Scientist: The target is a deazaflavin-dependent oxidoreductase of the nitroreductase family, from Microbacteriaceae. Its sequence is: MPPIERMLADVTGGRMQISSVFVPSLILTTRGAKSGLARDTVLMYTADGYGRAIVAGTNWAAPSHPAWTYNLLAHPEAEITVRGRRYVVRASVIDGDARDRVWRHLESQWPEYRAYERDSGRTARLFLLTLVRKLHG

The starting design, a 66-residue minibinder, is: SPLEALQEAFSIVKGYELLLRMIFVAVVQERLGVSKEEARRLFFKMMSEIEETYNRLAQKIREAEQ

The predicted pose of the binder on its target:
């Protein structure tokens, strides 16, 4: 067994393989809150189980919120690109009592993901991205 | 397109963030004798700087394509 796989098995109690630590990403295109210009960001996302995507403003636990979260608050209609296919989505904020349930769901895919929020010293902004329409070509 | 290629490459790198974090934290914690939390914060600092560099490069390419 390669050393990396042995370390993963030891740390996870045998639950993790290299393929199980990969998290899918999308490209989020937001409208800049001040500039009005398109801004692209590569984000990891988690499916909500009902055909929608959840994204979190964890920003590597930096103390400031990532710009794309301000952009979505100002302009909630955005585009995502997944494997070269483009979609218009609408962002809605996940707040209140739903936050703990959503974090548990995110951590089922990404162990200790909420540590990013704790280490940042801020409340990470969570968004649900709902499909509005598919873009052609 | 050059922008699409760079975005794909970086999304693959980000997709392995959990693996990279686990390895980095384990080695740094053992070799430097720091807490897991301190090792994690160092990893976050490093990755944030890498992503900032990626963002600058991607923006330059987007502007050149306009």
């Amino acid at each position: 067994m390669p050393p990396i796989e042995r370390m993963l098995a030891d740390v996870t109690g045998g639950r993790m393989q290299i393929s199980s630590v990969f998290v899918p990403s999308l490209i989020l295109t937001t409208r800049g809150a001040k500039s009005g210009l398109a801004r692209d960001t590569v984000l990891m996302y988690t499916a909500d189980g009902y055909g929608r995507a959840i994204v979190a403003g964890t920003n590597w636990a930096a103390p400031s919120h990532p710009a794309w979260t301000y952009n979505l608050l100002a302009h909630p209609e955005a585009e995502i690109t997944v494997r070269g296919r483009r979609y218009v989505v609408r962002a809605s904020v996940i707040d209140g009592d739903a936050r703990d349930r959503v974090w548990r769901h995110l951590e089922s895919q990404w162990p200790e993901y909420r540590a990013y929020e704790r280490d940042s010293g801020r409340t990470a902004r969570l968004f649900l991205l709902t499909l509005v329409r598919k873009l052609h070509g | 397109s050059p922008l699409e290629a760079l975005q794909e490459a970086f999304s693959i790198v980000k997709g392995y963030e959990l693996l990279l974090r686990m390895i980095f934290v384990a080695v740094v914690q053992e070799r430097l004798g720091v807490s897991k939390e301190e090792a994690r914060r160092l990893f976050f600092k490093m990755m944030s700087e890498i992503e900032e560099t990626y963002n600058r490069l991607a923006q330059k390419i987007r502007e050149a394509e306009q």

Where does it sit?

Colleague: Its two helices cover target strands around I27 and V42, loops carrying W60 and W110, a hydrophobic patch near M7 and V21, and a helix bearing Y116 and D119. These structures and all effects on binding are computed estimates, not measurements.

Scientist: Taking mutations to the binder in turn, is I23V in the first helix bad news for binding?

Colleague: No, the prediction is neutral. Isoleucine lies against the target's I4 and M7, while the shorter valine keeps only M7. The I4 contact seems dispensable, and the starting design stays.

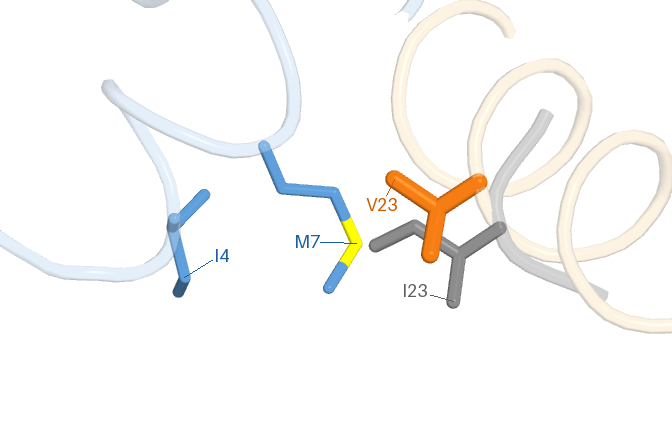
I23V near the target's I4 and M7, with the old side chain gray, the new one orange and target residues blue. Here and below, any dashes link polar atoms that lie close in one sampled model; only those that persist from model to model count as bonds in the text.

Scientist: Do F10W and M22K, both in the first helix, give better predicted affinity than the starting design has?

Colleague: Yes, predicted affinity is better, and this becomes the best design so far. Tryptophan keeps phenylalanine's contact with the target's V42. Methionine packs against the target's L8, V11 and M16, whereas lysine only grazes M16. The binder shifts, and its E17 trades a hydrogen bond with the target's Y116 for one with W60. This variant alone can't divide the credit.

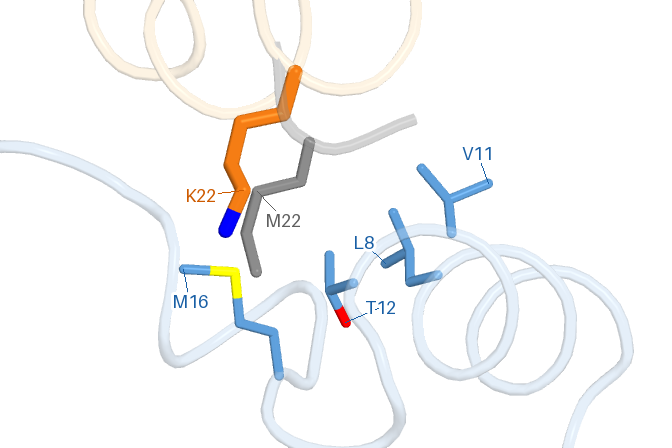
M22K with the target's L8, V11, T12 and M16.

Scientist: What happens to binding in the E51R variant, in the second helix?

Colleague: It likely goes down. Glutamate touches the target's T41 and hydrogen-bonds to the V42 backbone. Arginine rests against the target's V42 and W60 without that bond, and the binder moves. A backbone NH needs an acceptor, which arginine's side chain can't supply, so that may be the cost.

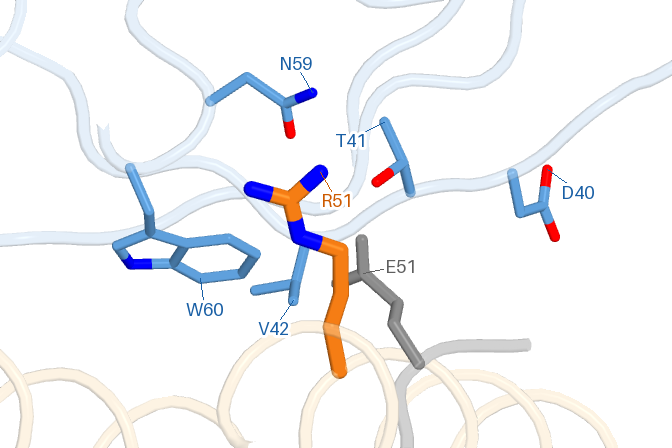
E51R with the target's T41, V42 and W60.

Scientist: Which direction does affinity move with K22M, restoring methionine while keeping the binder's W10?

Colleague: Downward, in the prediction. Methionine reaches the target's V11 and T12, but the pose shifts and the binder's Q7 loses its hydrogen bond to the target's D40. So lysine does help alongside W10, perhaps by favoring a better overall placement despite touching so little.

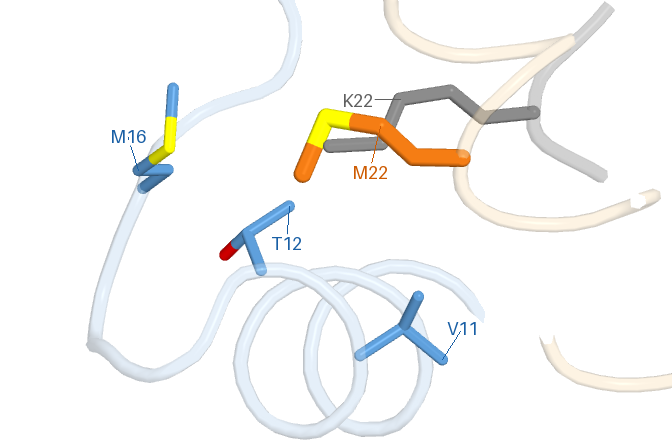
K22M with the target's V11, T12 and M16.

Scientist: Is the Y54D variant, in the second helix, predicted to bind weaker or stronger than the best design so far?

Colleague: Much weaker, according to the prediction. Tyrosine both packs against and hydrogen-bonds to the target's D40, and with aspartate no reliable placement emerges. Removing the ring and setting one carboxylate near another could both contribute.

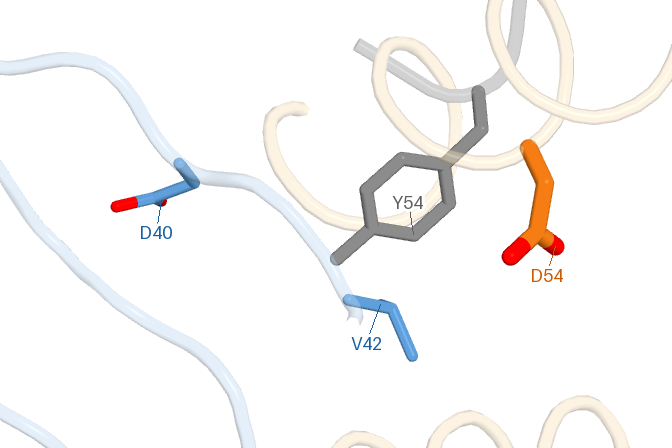
Y54D with the target's D40 and V42.

Scientist: Is E52L with Y54L bad news for binding?

Colleague: Yes, predicted binding suffers badly. The binder's E52 forms a salt bridge with the target's R39, next to the D40 that tyrosine holds. Neither leucine keeps a stable contact, and the binder shifts. Leucine can't replace either polar interaction, though the two losses can't be weighed separately.

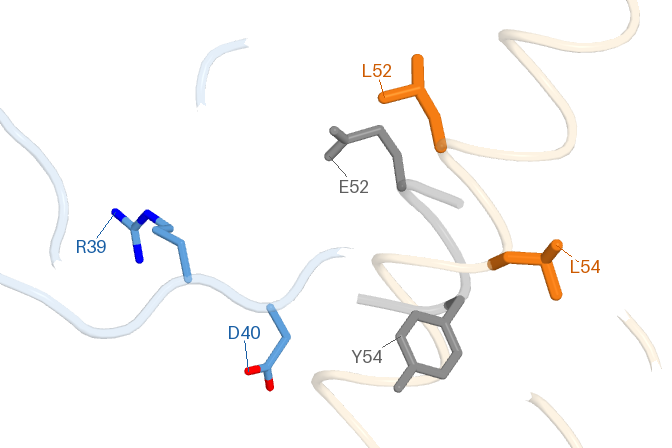
Y54L and E52L with the target's R39 and D40.

Scientist: Does E51M give better computed affinity than the best design so far has?

Colleague: No, computed affinity is far poorer, and the binder finds no convincing pose. Methionine has about glutamate's reach but is a poor partner for the backbone of the target's V42. Like the arginine result, this suggests the position needs a good acceptor.

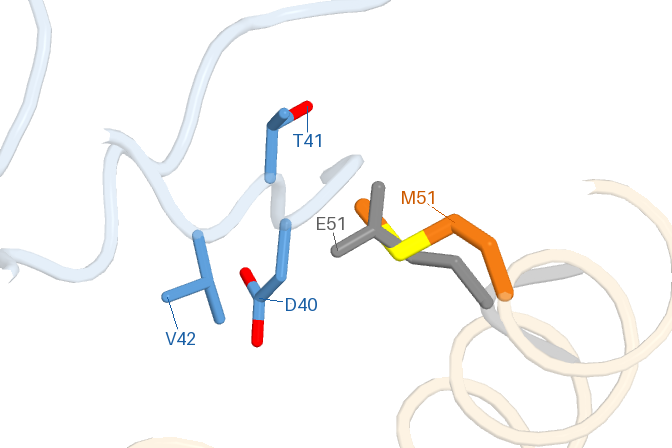
E51M laid onto the earlier design's pose, with the target's D40, T41 and V42.

Scientist: What happens to binding with R62F, near the end of the second helix?

Colleague: It likely drops sharply. Arginine touches the target's A38 and forms a salt bridge with D40. Phenylalanine makes no lasting contact, and the binder changes position. That charge pair may anchor this end of the helix.

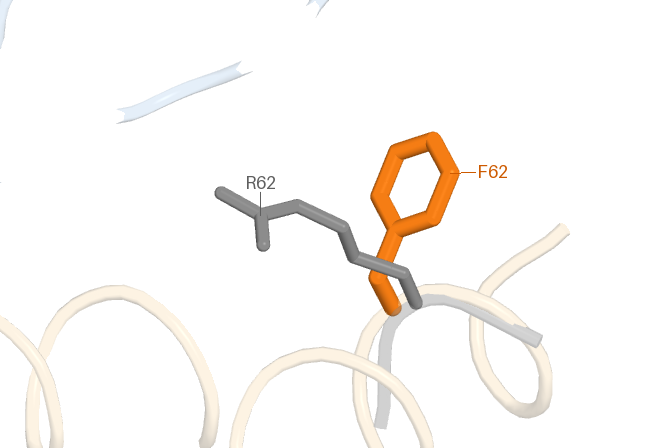
R62F with the old binder laid onto the new pose, and no target residue close enough to draw.

Scientist: Which way does affinity move with Q7F and R21I in the first helix?

Colleague: Downward, as modelled. Phenylalanine keeps glutamine's packing on the target's I27 but loses the hydrogen bond to D40. Isoleucine keeps arginine's contact with the target's W60 but loses the bond to Y116. Either missing bond could be responsible.

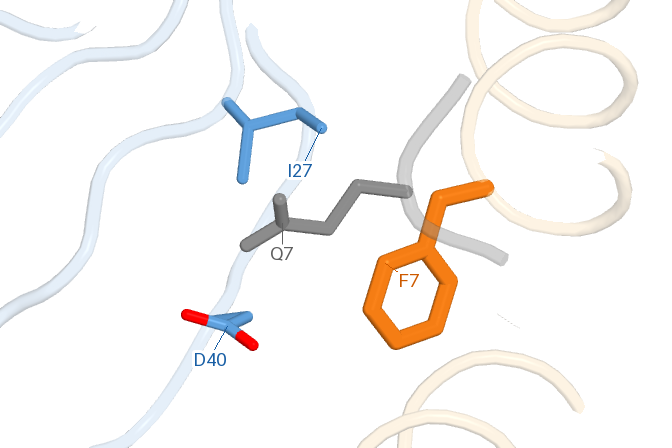
Q7F with the target's I27 and D40.

Scientist: Would the F44W variant, in the second helix, be expected to bind weaker or stronger?

Colleague: Stronger, as modelled, and it is now the best design so far. Phenylalanine touches the target's N59, W60 and A62, while tryptophan spreads across W60, A61, A62 and P63. The broader ring plausibly covers this loop better. The binder's K14 also gains contact with the target's W60, and its L18 with W110.

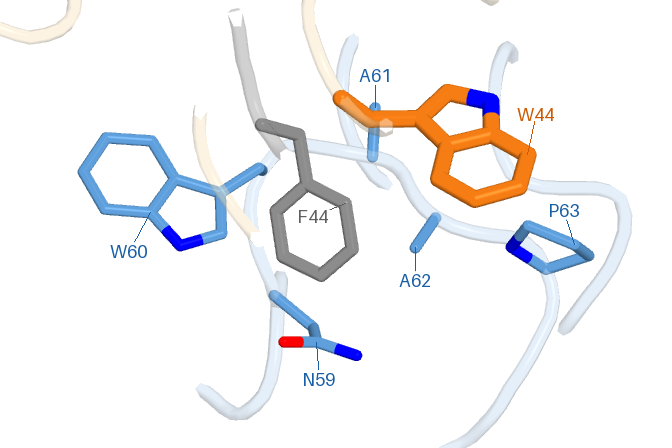
F44W with the target's loop from N59 to P63.

Scientist: Does L18I with W44R spell trouble for binding?

Colleague: Yes, a large loss is predicted. Leucine, in the first helix, nestles among the target's M44, W110, Y113 and Y116, but isoleucine touches only W60. Arginine keeps the target's W60 and A62 while giving up A61 and P63. The binder's R21 and R40 also lose their salt bridges to the target's D119. Poorer packing at either mutated position could underlie this.

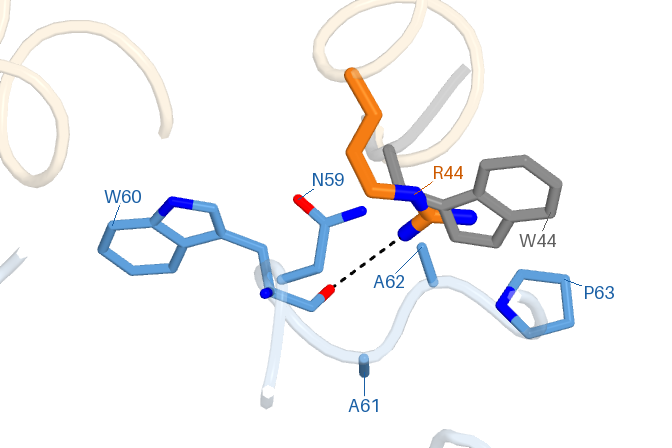
W44R with the target's W60, A61, A62 and P63.

Scientist: Does M47P give better predicted affinity than the best design so far has?

Colleague: No, expected affinity is far poorer. Both residues touch the target's W60, although the binder's K22 loses a salt bridge with the target's E112. The contacts explain little of so large a drop. Proline lacks a backbone NH and probably strains the second helix.

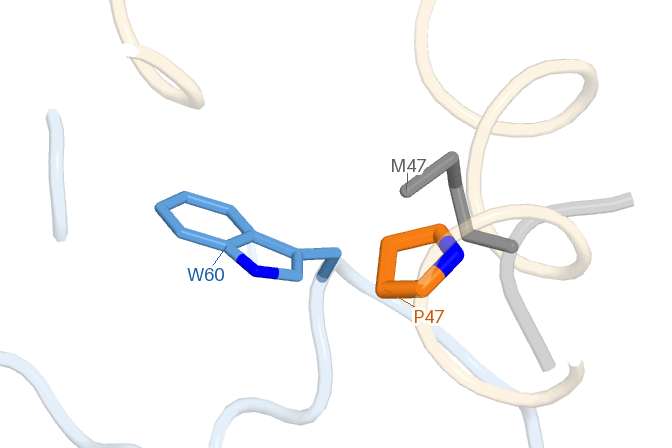
M47P with the target's W60.

Scientist: What happens to binding when L18I is paired with E51R?

Colleague: It likely falls steeply. Isoleucine retains only W110 from leucine's pocket on the target. Glutamate here lies against the target's W60, and arginine adds V42 and a hydrogen bond to N59, but the binder shifts and its K14 leaves both V42 and W60. E51R already lowers predicted binding alone in an earlier design, so isoleucine's share is uncertain.

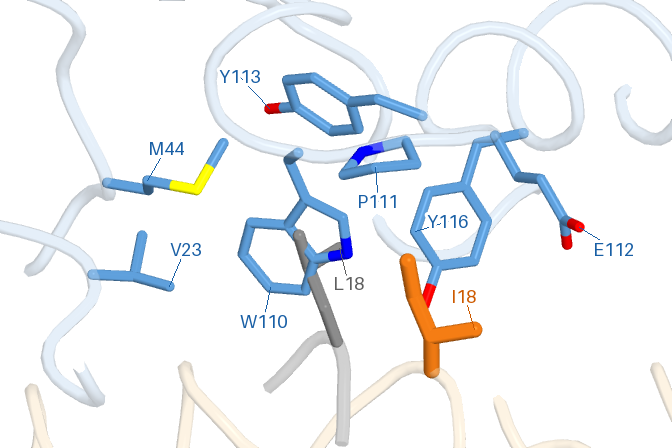
L18I with the target's M44, W110, Y113 and Y116.

Scientist: Which direction does affinity move with E8K in the first helix?

Colleague: Sharply upward, in the prediction, making this the best design so far. Neither glutamate nor lysine holds a consistent contact with the target, and the binder's R62 even stops touching the target's A38. The contacts don't explain the gain. Longer-range electrostatics or an effect on the helix itself is possible.

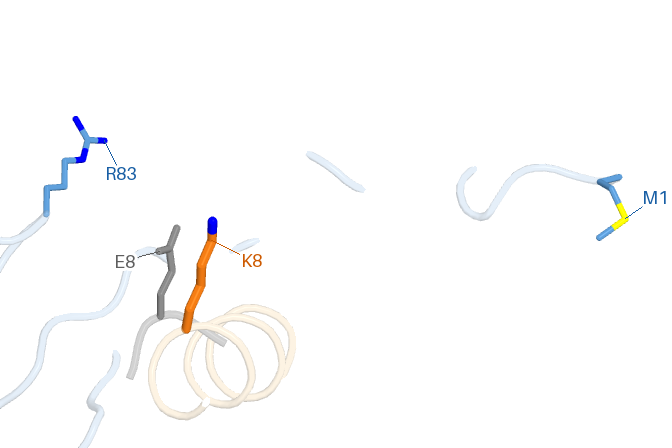
E8K with the target's M1 and R83.

Scientist: Is the S11D variant, one turn along, predicted to bind weaker or stronger?

Colleague: Weaker, the prediction says. Serine just brushes the target's F22, S25 and V42. Aspartate gains a hydrogen bond to S25, but the binder shifts, its G15 loses a backbone hydrogen bond with the target's V23, and its Y16 leaves the target's I18 and F22. A larger, charged group here seems to cost more than its new bond earns.

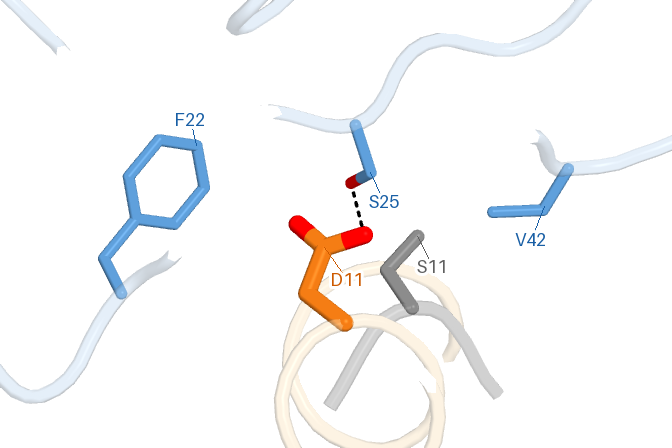
S11D with the target's F22, S25 and V42.

Scientist: Is L19Y with R21K bad news for binding?

Colleague: Yes, modelled binding suffers. Leucine sits against the target's L8 and V21, and tyrosine swaps L8 for T12. Lysine preserves arginine's contact with the target's Y116 and its salt bridge to D119. That hints at tyrosine fitting the hydrophobic patch less well, but lysine could also contribute.

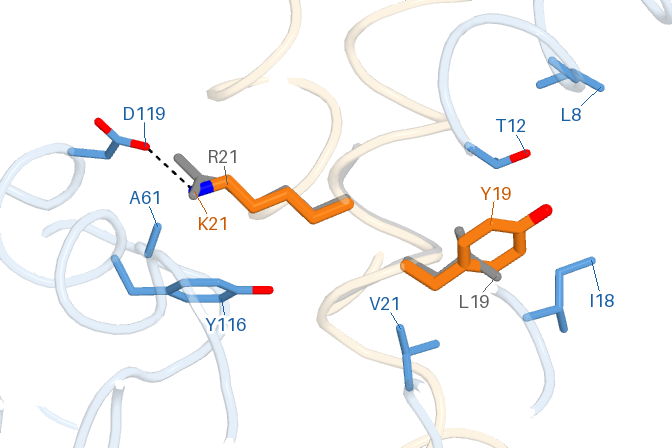
L19Y and R21K with the target's L8, T12, V21, Y116 and D119.

Scientist: Do I12L and L18T give better modelled affinity than the best design so far has?

Colleague: No, predicted affinity is far poorer, with no dependable pose. The binder's I12 only skims the target's F22, whereas its L18 packs against the target's W110, Y113 and Y116. Small, polar threonine is the likelier cause, since it would fill that aromatic pocket poorly, but it isn't tested alone.

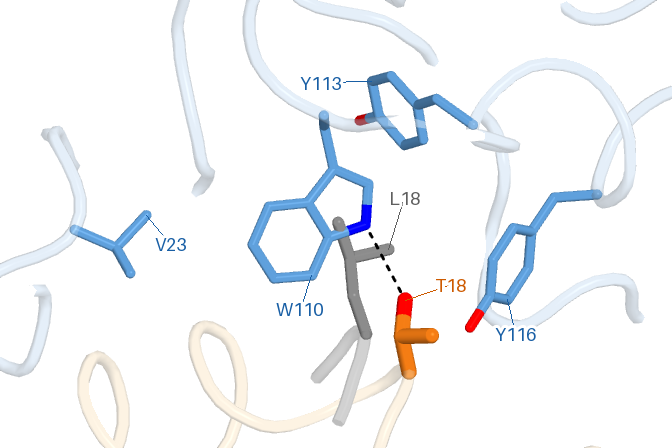
L18T with the target's W110, Y113 and Y116.

Scientist: What happens to binding in the variant with I23L and N55Q?

Colleague: It likely stays put. Leucine keeps isoleucine's contact with the target's V11 and adds M7. In the second helix, asparagine scarcely reaches the target's D40, while the longer glutamine hydrogen-bonds to its backbone and touches R39. These additions bring no clear predicted gain, so neither mutation is kept.

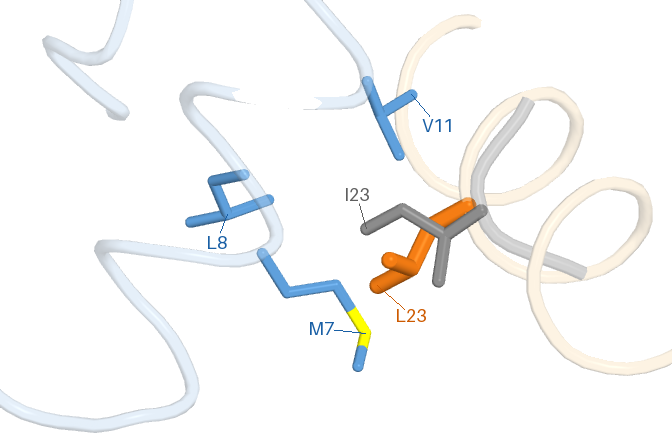
I23L with the target's M7, L8 and V11.

Scientist: Which design comes out best overall?

Colleague: The one carrying E8K, F10W, M22K and F44W. It has a confidently modelled interface and far better predicted binding than the start. Its sequence is: SPLEALQKAWSIVKGYELLLRKIFVAVVQERLGVSKEEARRLFWKMMSEIEETYNRLAQKIREAEQ

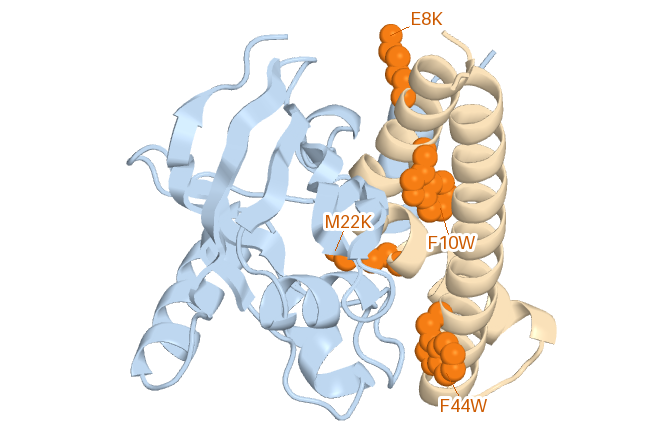
The whole final complex, with the target pale blue, the binder pale orange and side chains that differ from the start as orange spheres.

Scientist: So what does this target want from a binder?

Colleague: The predictions favor generous packing around the target's W60, supplied by the binder's W10, K14, E17, F43, W44, M47 and E51, with a broad aromatic ring at position 44. They favor leucine at binder position 18 for the target's aromatic pocket and at 19 for the hydrophobic patch, though both are only changed in pairs. The binder's G15 and Y16 hold the target's F22 and V23 region, and position 23 accepts similar aliphatic residues.

Among polar residues, they favor an acceptor at binder position 51, tyrosine at 54, arginine at 62 for the target's D40, and positive charges at 21 and 40 facing the target's D119. Lysine is preferred at binder positions 8 and 22, for reasons the contacts leave unclear. They disfavor proline within the second helix, aspartate at 11 or 54, and trading polar contacts for hydrophobic side chains.